A single tryptophan, the only one in its chain, lies on a strand of the target, the UPF0235 protein COY37_10660 from Actinomycetota. Nearby, one loop presents a histidine and an aspartate, and another presents an arginine. A 94-residue minibinder lays two helices across this site.

Target sequence: MYASPYSNGTLLNVWIQPRASRTIIVGVHGDSIKIAVKSPPVEGKANEECIELLSHILGLPKRQLAIKSGHQGRHKTIYIEGMTPEKIVAGLEGAMKGM

Starting binder: SRVRRLRRRVGEMIPELKEDMDELAEKVKGSKELRRRLREFVEKVDDVVEAIYDEEEESGGNPSEEQLREGIRALEELKREFEELKRELLRELQ

The predicted pose of the binder on its target:
């Protein structure tokens, strides 16, 4: 499961696919949610675009989302403060269906 | 169950290794050559993680105990390789 309880929120396992034609939630990939981003895999840009997408979909300010691990590379964990795994899954599934 | 415990172990090992690689990345960020060598290793790690995820998808989300143990062994080997790389890169910073 790609979302699990952690501290006062949720840890989200993410697999980033950079240089995509669209920035979207692609679907489940193993134990992660795969997120395509348009940004190149230059450090910081893909991470920021991922955070912006999640912030928008979940309706949370960016300060409630932080990369906990995997600042480099494709696999990351993102801490999302103040939202349960169930609500996050529902929001992401909704975004996948709207795409 | 044993499968659930092994899945949890895999799920913990990946971010643990990623955190360690993040820490080394901060230490070598001032060297283009050392950053490049670390990025190559991160790519190798991600290839192994992708293979683990591909196996999980092929089993419909129900990987066997053997598949999970193979994934753990691969992650343990990556951790050992990382420790060697870390020693090399930190030595070259001096």
């Amino acid at each position: 499961m790609y979302a699990s309880p952690y501290s006062n929120g949720t840890l989200l396992n993410v697999w980033i696919q950079p240089r995509a034609s669209r920035t979207i939630i692609v679907g489940v990939h193993g134990d992660s949610i795969k997120i395509a981003v348009k940004s190149p895999p230059v450090e910081g840009k893909a991470n920021e675009e991922c955070i912006e997408l999640l912030s928008h979909i979940l309706g949370l300010p960016k300060r409630q989302l932080a990369i906990k691990s995997g600042h480099q590379g494709r696999h990351k964990t993102i801490y999302i403060e103040g939202m349960t795994p169930e609500k996050i899954v529902a929001g992401l599934e909704g975004a996948m269906k709207g795409m | 169950s044993r499968v659930r415990r092994l899945r949890r172990r895999v799920g913990e090992m990946i971010p643990e290794l990623k955190e360690d690689m993040d820490e080394l990345a901060e230490k070598v960020k001032g060297s283009k050559e050392l950053r490049r060598r670390l990025r190559e290793f991160v790519e190798k790690v991600d290839d192994v993680v992708e293979a683990i995820y591909d196996e999980e998808e092929e089993s419909g989300g129900n990987p066997s105990e053997e598949q999970l143990r193979e994934g753990i062994r691969a992650l343990e080997e990556l951790k050992r390789e990382f420790e060697e790389l870390k020693r090399e890169l930190l030595r070259e910073l001096q």

Every structure and effect described here is computed by a model, not measured. All swaps are in the binder, and each variant is built on the current lead, which is the starting design until a variant is predicted to beat it.

Problem. Glu50, on the binder's second helix, rests on the target's Trp15 and forms a salt bridge with its Arg74. Should E50I be avoided?

Solution. Yes, predicted binding drops sharply, and the model cannot place the binder reliably. Isoleucine could cover a tryptophan but cannot pair with an arginine, so the lost charge is a likely cause.

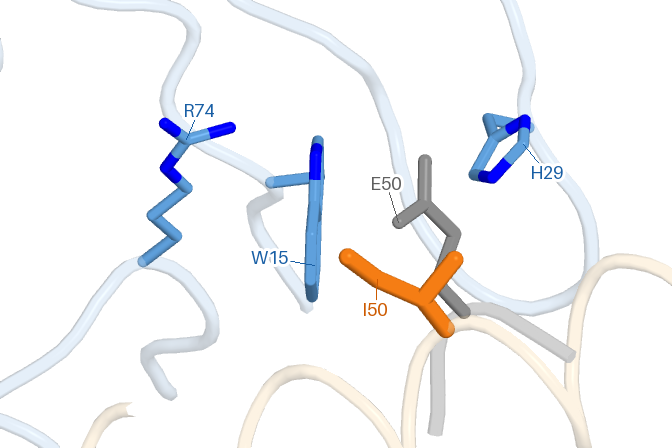
E50I beside the target's Trp15, His29 and Arg74, with the old side chain gray, the new one orange and target residues blue. Throughout, dashed lines are the polar contacts of just the one model drawn; some don't hold up in repeat predictions, and the text doesn't count them.

Problem. Lys18, on the first helix, lies against the target's Ser69, Gly70 and His75 and hydrogen-bonds to its Gln72 backbone. Is it correct to say that K18L outperforms the current lead?

Solution. Incorrect; it is predicted to underperform badly, with no dependable binding position. Leucine is shorter and lacks an amine, so it probably cannot stand in as a link to the target's backbone.

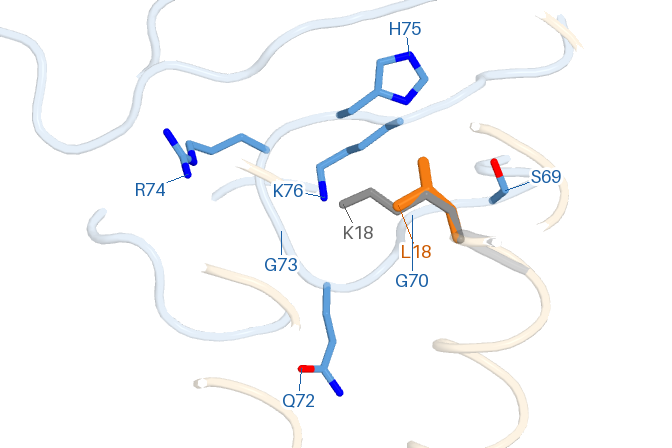
K18L overlaid on the earlier pose, near the target's Ser69, Gly70, Gln72 and His75.

Problem. The binder's Ala25 grazes the target's Gln72, while Val49 and Glu50 share its Trp15, Glu50 also pairing with Arg74. Does the variant with A25I, V49G and E50R bind more tightly?

Solution. No; predicted binding is much weaker and the placement is uncertain. Glycine removes packing and tends to loosen a helix, and the new arginine could repel the target's Arg74, but the three swaps cannot be separated.

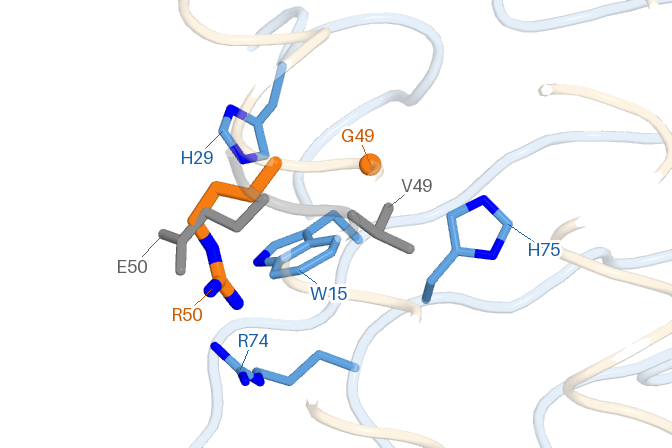
E50R and V49G overlaid on the earlier pose, near the target's Trp15, Arg74 and His75.

Problem. The binder's Pro15 touches the target's Thr77. Tyr53 lies against the target's Trp15, His29 to Ser32, and His75, hydrogen-bonding to Ser32 and His75. Glu56 touches Gly30, close to the like-charged Asp31. For P15F, Y53F and E56Y together, which way does binding move?

Solution. Upward: predicted binding improves, and this variant becomes the current lead. Phe15 spreads over the target's Lys68, Ser69 and Thr77. Phe53 keeps His29, Gly30, Asp31 and His75 without the hydrogen bonds, and Tyr56 covers Gly30 and Asp31. The binder's Asp54 gains a hydrogen bond to His29, while its Glu19 loses a salt bridge to Lys68. Broader packing and less repulsion may both help, though no single swap can take the credit.

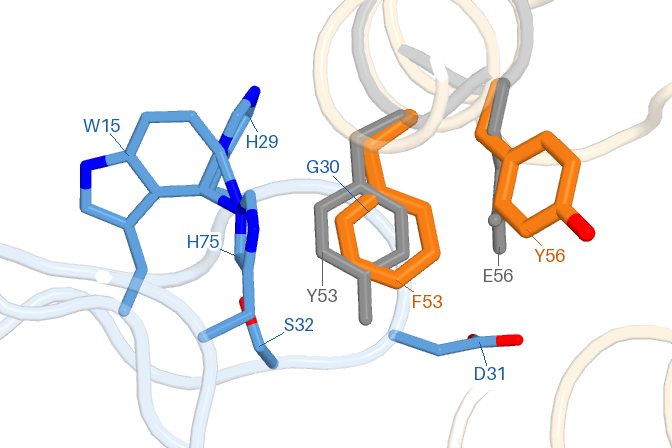
Y53F and E56Y with the target's Trp15, His29 to Ser32, and His75.

Problem. The binder's Asp46 grips the target's Arg74 through both a salt bridge and a hydrogen bond to its backbone. Does D46I outperform the current lead?

Solution. No, it is predicted to fall far short, and no trustworthy complex emerges. A hydrocarbon side chain can make neither bond, which likely explains the loss.

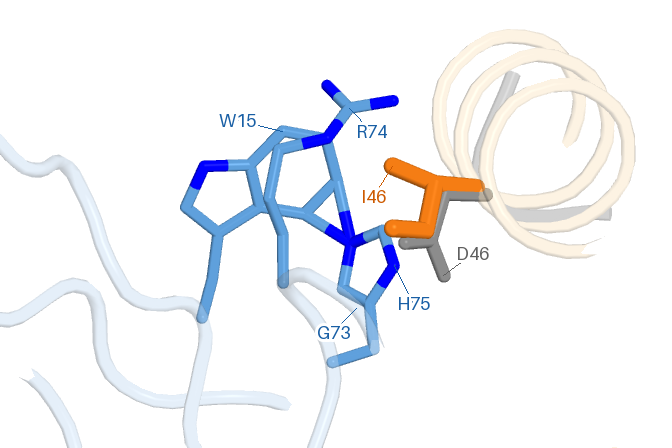
D46I overlaid on the earlier pose, near the target's Gly73, Arg74 and His75.

Problem. Glu57, late in the second helix, touches the target's His29 and hydrogen-bonds to its Gly30 backbone. Would adopting E57N improve our hit?

Solution. Yes, a predicted improvement, and it joins the current lead. Asn57 keeps both contacts and adds a hydrogen bond to the target's Val28 backbone. An amide can donate as well as accept hydrogen bonds, which probably suits this stretch of backbone.

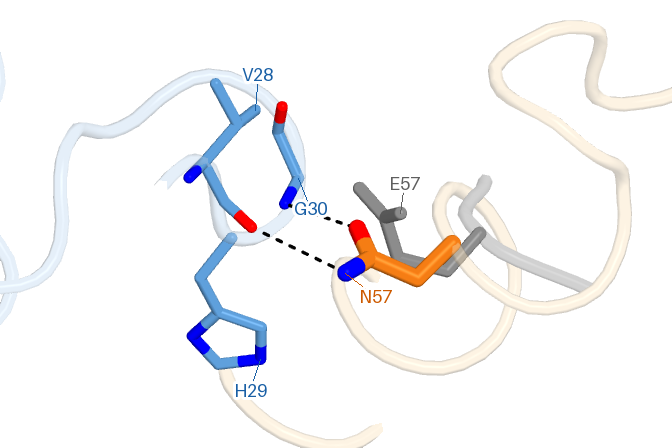
E57N with the target's Val28, His29 and Gly30.

Problem. The binder's Phe53 nestles among the target's His29, Gly30, Asp31 and His75. Should F53I be avoided?

Solution. Yes, modelled binding falls steeply. Ile53 touches only Trp15 and His29 on the target, and the binder's Asn57 loses its bond to Val28. A short, branched side chain apparently cannot span the space that the ring fills.

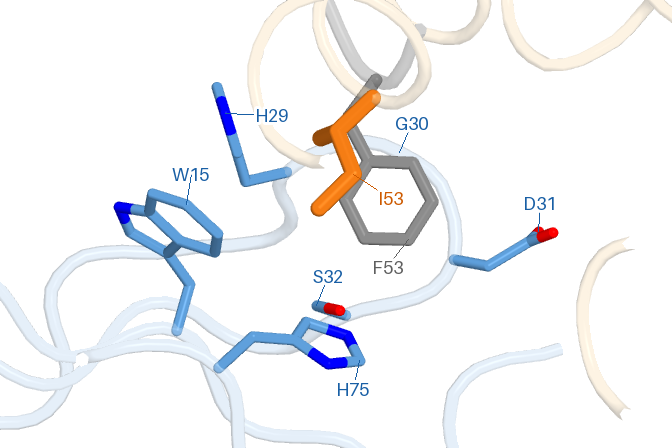
F53I with the target's Trp15, His29 to Ser32, and His75.

Problem. Arg39, on the second helix, only brushes the target's Gln72. Is it correct to say that R39N outperforms the current lead?

Solution. Incorrect; predicted performance is on par, and the swap is not kept. Asn39 brushes the same glutamine, suggesting that this peripheral position contributes little with either residue.

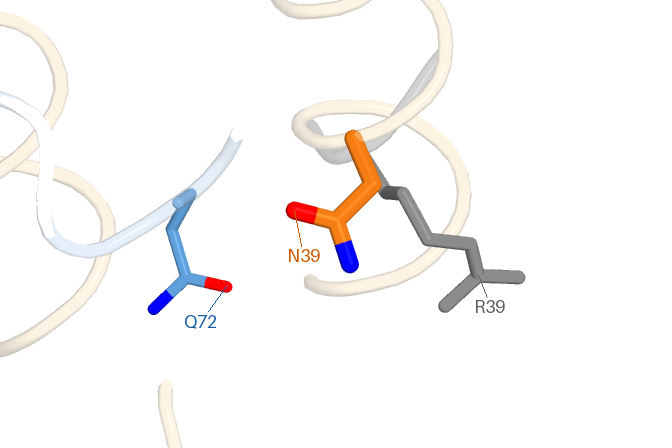
R39N beside the target's Gln72.

Problem. The binder's Asn57 bonds to the backbone of the target's Val28 and Gly30 and touches its His29. Does N57Y bind more tightly than the current lead?

Solution. No; binding is predicted to be far weaker. Tyr57 finds no lasting contact with the target. Its long ring probably holds the hydroxyl too far out to replace the amide.

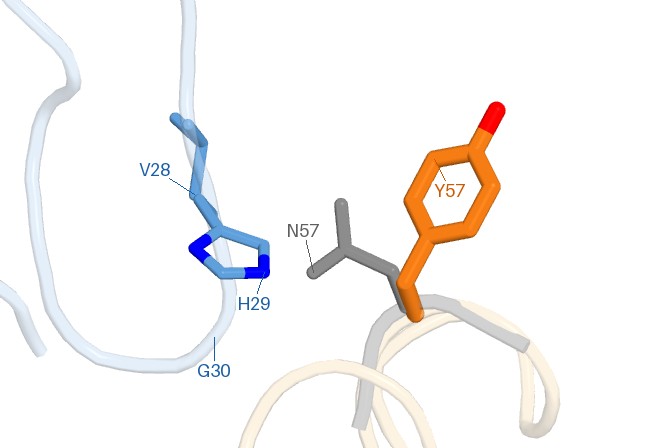
N57Y with the target's Val28, His29 and Gly30.

Problem. The binder's Glu50 engages the target's Trp15 and Arg74, Phe53 sits between the His29 loop and His75, and Tyr56 covers Gly30 and Asp31. Which way do E50V, F53K and Y56H together move binding?

Solution. Downward: predicted binding deteriorates greatly, leaving the binder without a clear placement. The variant gives up an acid and two large rings at once, and any of these losses could contribute.

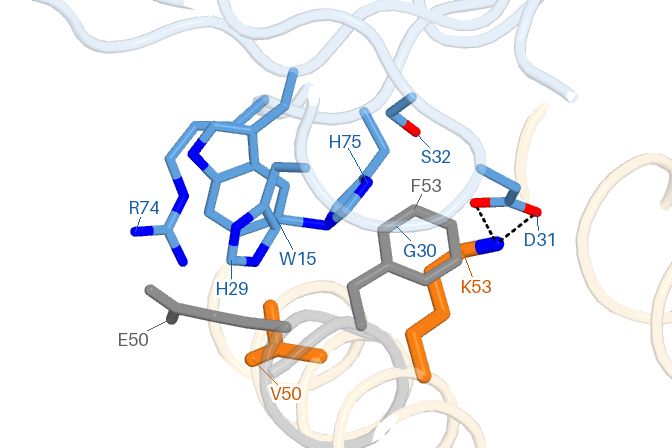
F53K and E50V with the target's Trp15, His29, Asp31, Arg74 and His75.

Problem. Arg7, on the first helix, forms a salt bridge with the target's Asp31, which the binder's Phe53 also touches. Does the variant with R7A and F53E outperform the current lead?

Solution. No, it underperforms by a wide predicted margin. Ala7 makes no consistent contact, Glu53 offers only a hydrogen bond to the target's Ser32, and Asn57 loses both backbone bonds. Removing a positive charge and adding a negative one near Asp31 may compound the loss of the ring.

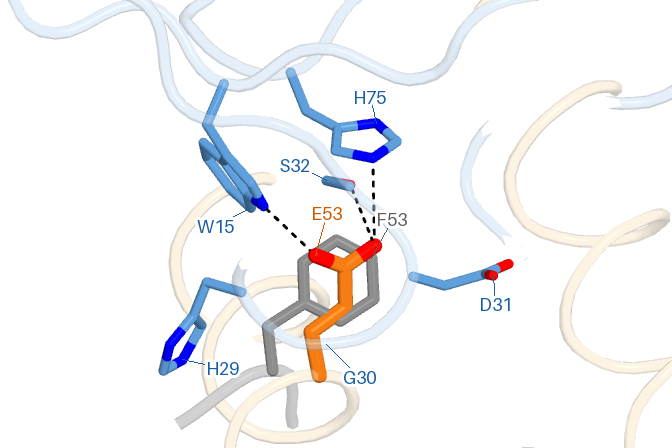
F53E with the target's His29 to Ser32 and His75.

Problem. The binder's Phe15 covers the target's Lys68, Ser69 and Thr77. Asp22 hydrogen-bonds to the backbone at Gly70 and His71 and to the His71 side chain, and Asp54 bonds to His29. Would adopting F15L, D22N and D54E improve our hit?

Solution. No, this is a large predicted setback, with no reliable docked arrangement. Each swap looks mild, but together they shrink a packing surface, neutralize one acid and lengthen another. Which matters most is unresolved.

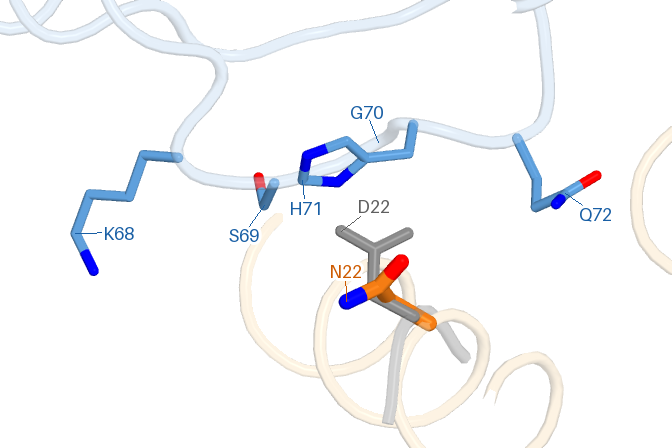
D22N with the target's Lys68 to Gln72.

Problem. The binder's Phe15 leans on the target's Lys68, Ser69 and Thr77, Asp46 holds its Arg74, and Asn57 holds the backbone at Val28 and Gly30. Should the combination of F15K, D46Q and N57T be avoided?

Solution. Yes, predicted binding drops heavily, and the model settles on no convincing complex. Lysine could repel the target's Lys68, glutamine cannot form a salt bridge, and threonine lacks the amide, so there are several plausible causes.

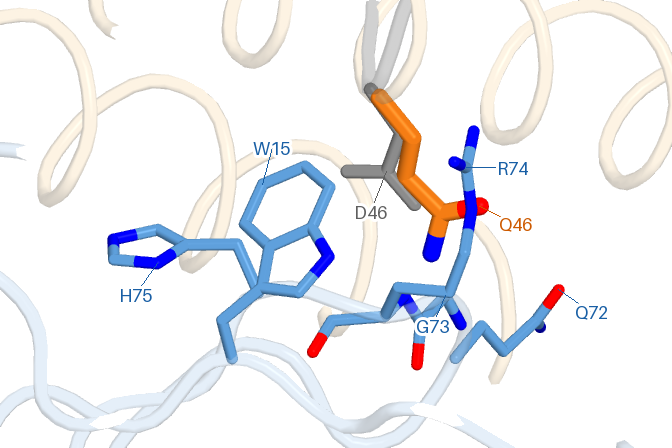
D46Q overlaid on the earlier pose, near the target's Gly73, Arg74 and His75.

Problem. The binder's Asn57 has two hydrogen bonds to the target's backbone, on either side of His29. Is it correct to say that N57A outperforms the current lead?

Solution. Incorrect; it is predicted to underperform. Ala57 makes no sustained contact. The loss is smaller than with tyrosine, perhaps because alanine forfeits the bonds without adding awkward bulk.

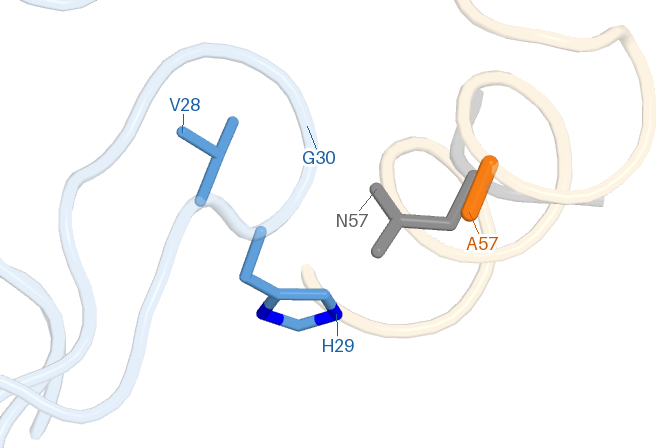
N57A with the target's Val28, His29 and Gly30.

Problem. The binder's Arg7 pairs with the target's Asp31, and Glu50 pairs with its Arg74 while resting on Trp15. Does the variant with R7Y and E50W bind more tightly?

Solution. No; modelled binding is much weaker. Tyr7 merely skims the target's Gly30 and Asp31. Trp50 reaches Trp15, His29 and Lys34 and makes a backbone hydrogen bond with His29, but the binder's Phe53 loses His75. The added packing seemingly cannot repay two lost salt bridges and a disturbed neighbour.

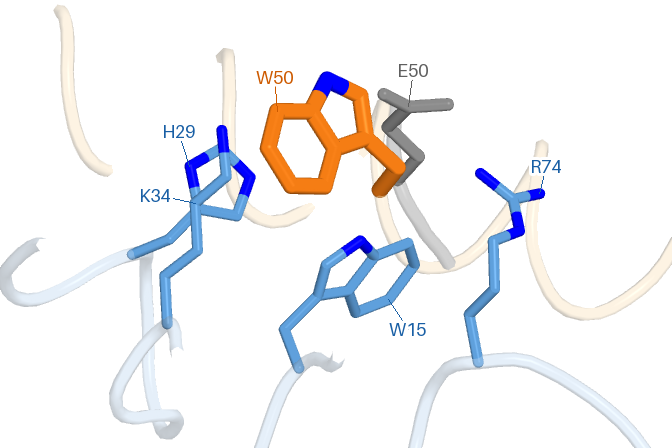
E50W with the target's Trp15, His29, Lys34 and Arg74.

Problem. The binder's Ala25 lightly touches the target's Gln72, and Phe53 spans its His29 loop and His75. Which way do A25T and F53K move binding?

Solution. Downward, and predicted to fall a long way, with the binder's position left in doubt. Trading the ring for a flexible, charged chain is the likelier cause, given the isoleucine result, though threonine's share is unknown.

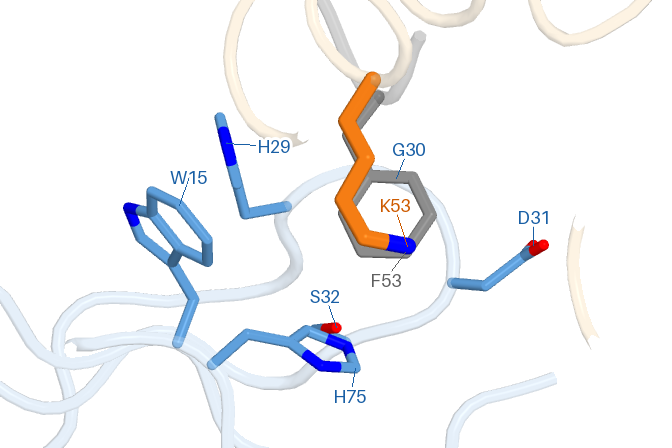
F53K with the target's His29 to Ser32 and His75.

Problem. The binder's Phe53 ring contacts the target's His29, Gly30, Asp31 and His75. Does F53Q outperform the current lead?

Solution. No, it is expected to bind far less well. Gln53 touches Gly30 and Asp31 and bonds to the Asp31 backbone, but leaves both histidines, and the binder's Val49 slips off the target's Trp15. A new hydrogen bond appears a poor substitute for aromatic packing.

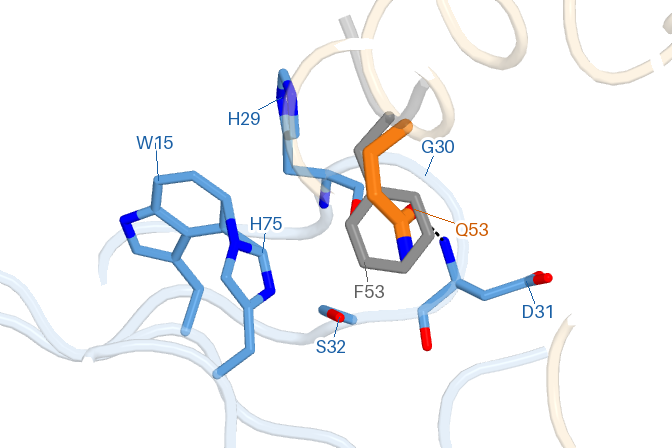
F53Q with the target's Trp15, His29 to Ser32, and His75.

Problem. The binder's Asp46 engages both the charge and the backbone of the target's Arg74. Would adopting D46E improve our hit?

Solution. No, it is a major predicted setback. Glu46 keeps both bonds and also touches the target's Gly73, but the binder's Asp47 and Glu50 lose their salt bridges to Arg74. One extra methylene seems to upset the arrangement that lets several acids share the arginine.

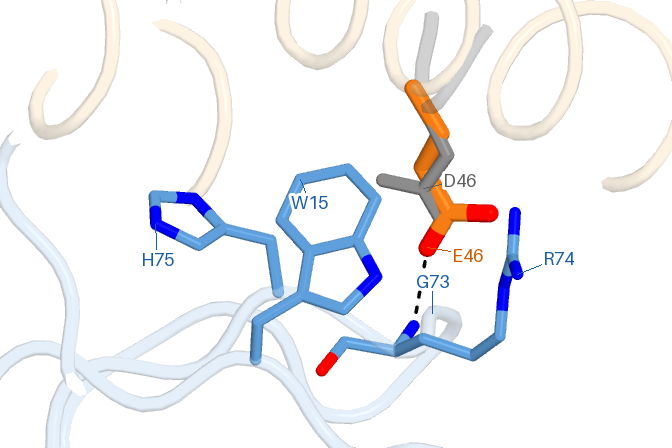
D46E with the target's Trp15, Gly73, Arg74 and His75.

Problem. Gly11, on the first helix, makes no regular contact with the target, while Val49 sits against the target's Trp15 and His75. Should the pairing of G11N and V49I be avoided?

Solution. No, it boosts predicted binding and becomes the current lead. Asn11 touches and hydrogen-bonds to the target's Asp31, Ile49 keeps both ring contacts, and the binder's Ile14 regains contact with His75. The new bond, a fuller hydrophobic fit or both may be responsible.

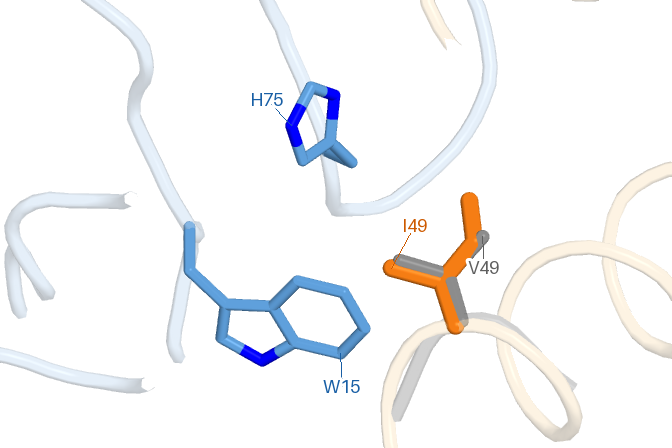
V49I with the target's Trp15 and His75.

This variant is the best overall. It carries G11N, P15F, V49I, Y53F, E56Y and E57N, has a confidently modelled interface, and is predicted to bind far better than the starting design.

Final binder: SRVRRLRRRVNEMIFELKEDMDELAEKVKGSKELRRRLREFVEKVDDVIEAIFDEYNESGGNPSEEQLREGIRALEELKREFEELKRELLRELQ

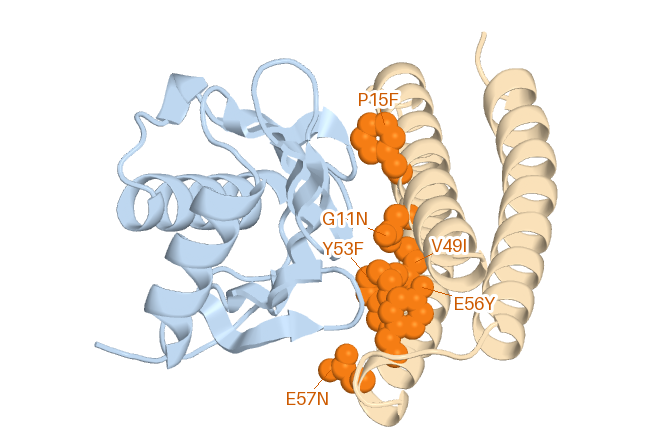
The final complex, with the target pale blue, the binder pale orange and side chains that differ from the start shown as orange spheres.

The predictions favor a cluster of acids around the target's Arg74: the binder's Glu43, Asp46, Asp47 and Glu50, with the short aspartate preferred at position 46. They also favor an aromatic ring at binder position 53, between the target's His29 loop and His75, a compact amide at 57 for the Val28 and Gly30 backbone, and lysine at 18 to reach the backbone near His75.

Support is less direct for binder residues changed only in groups. These include phenylalanine at 15, aspartate at 22 against the target's Gly70 and His71, a branched hydrophobe at 49 on its Trp15, and Arg7, Asn11 and Tyr56 around its Asp31.

The predictions argue against hydrophobic replacements for the binder's Lys18, Asp46 or Glu50, a longer acid at 46, a non-aromatic side chain at 53, and either a bulky ring or a bare methyl at 57.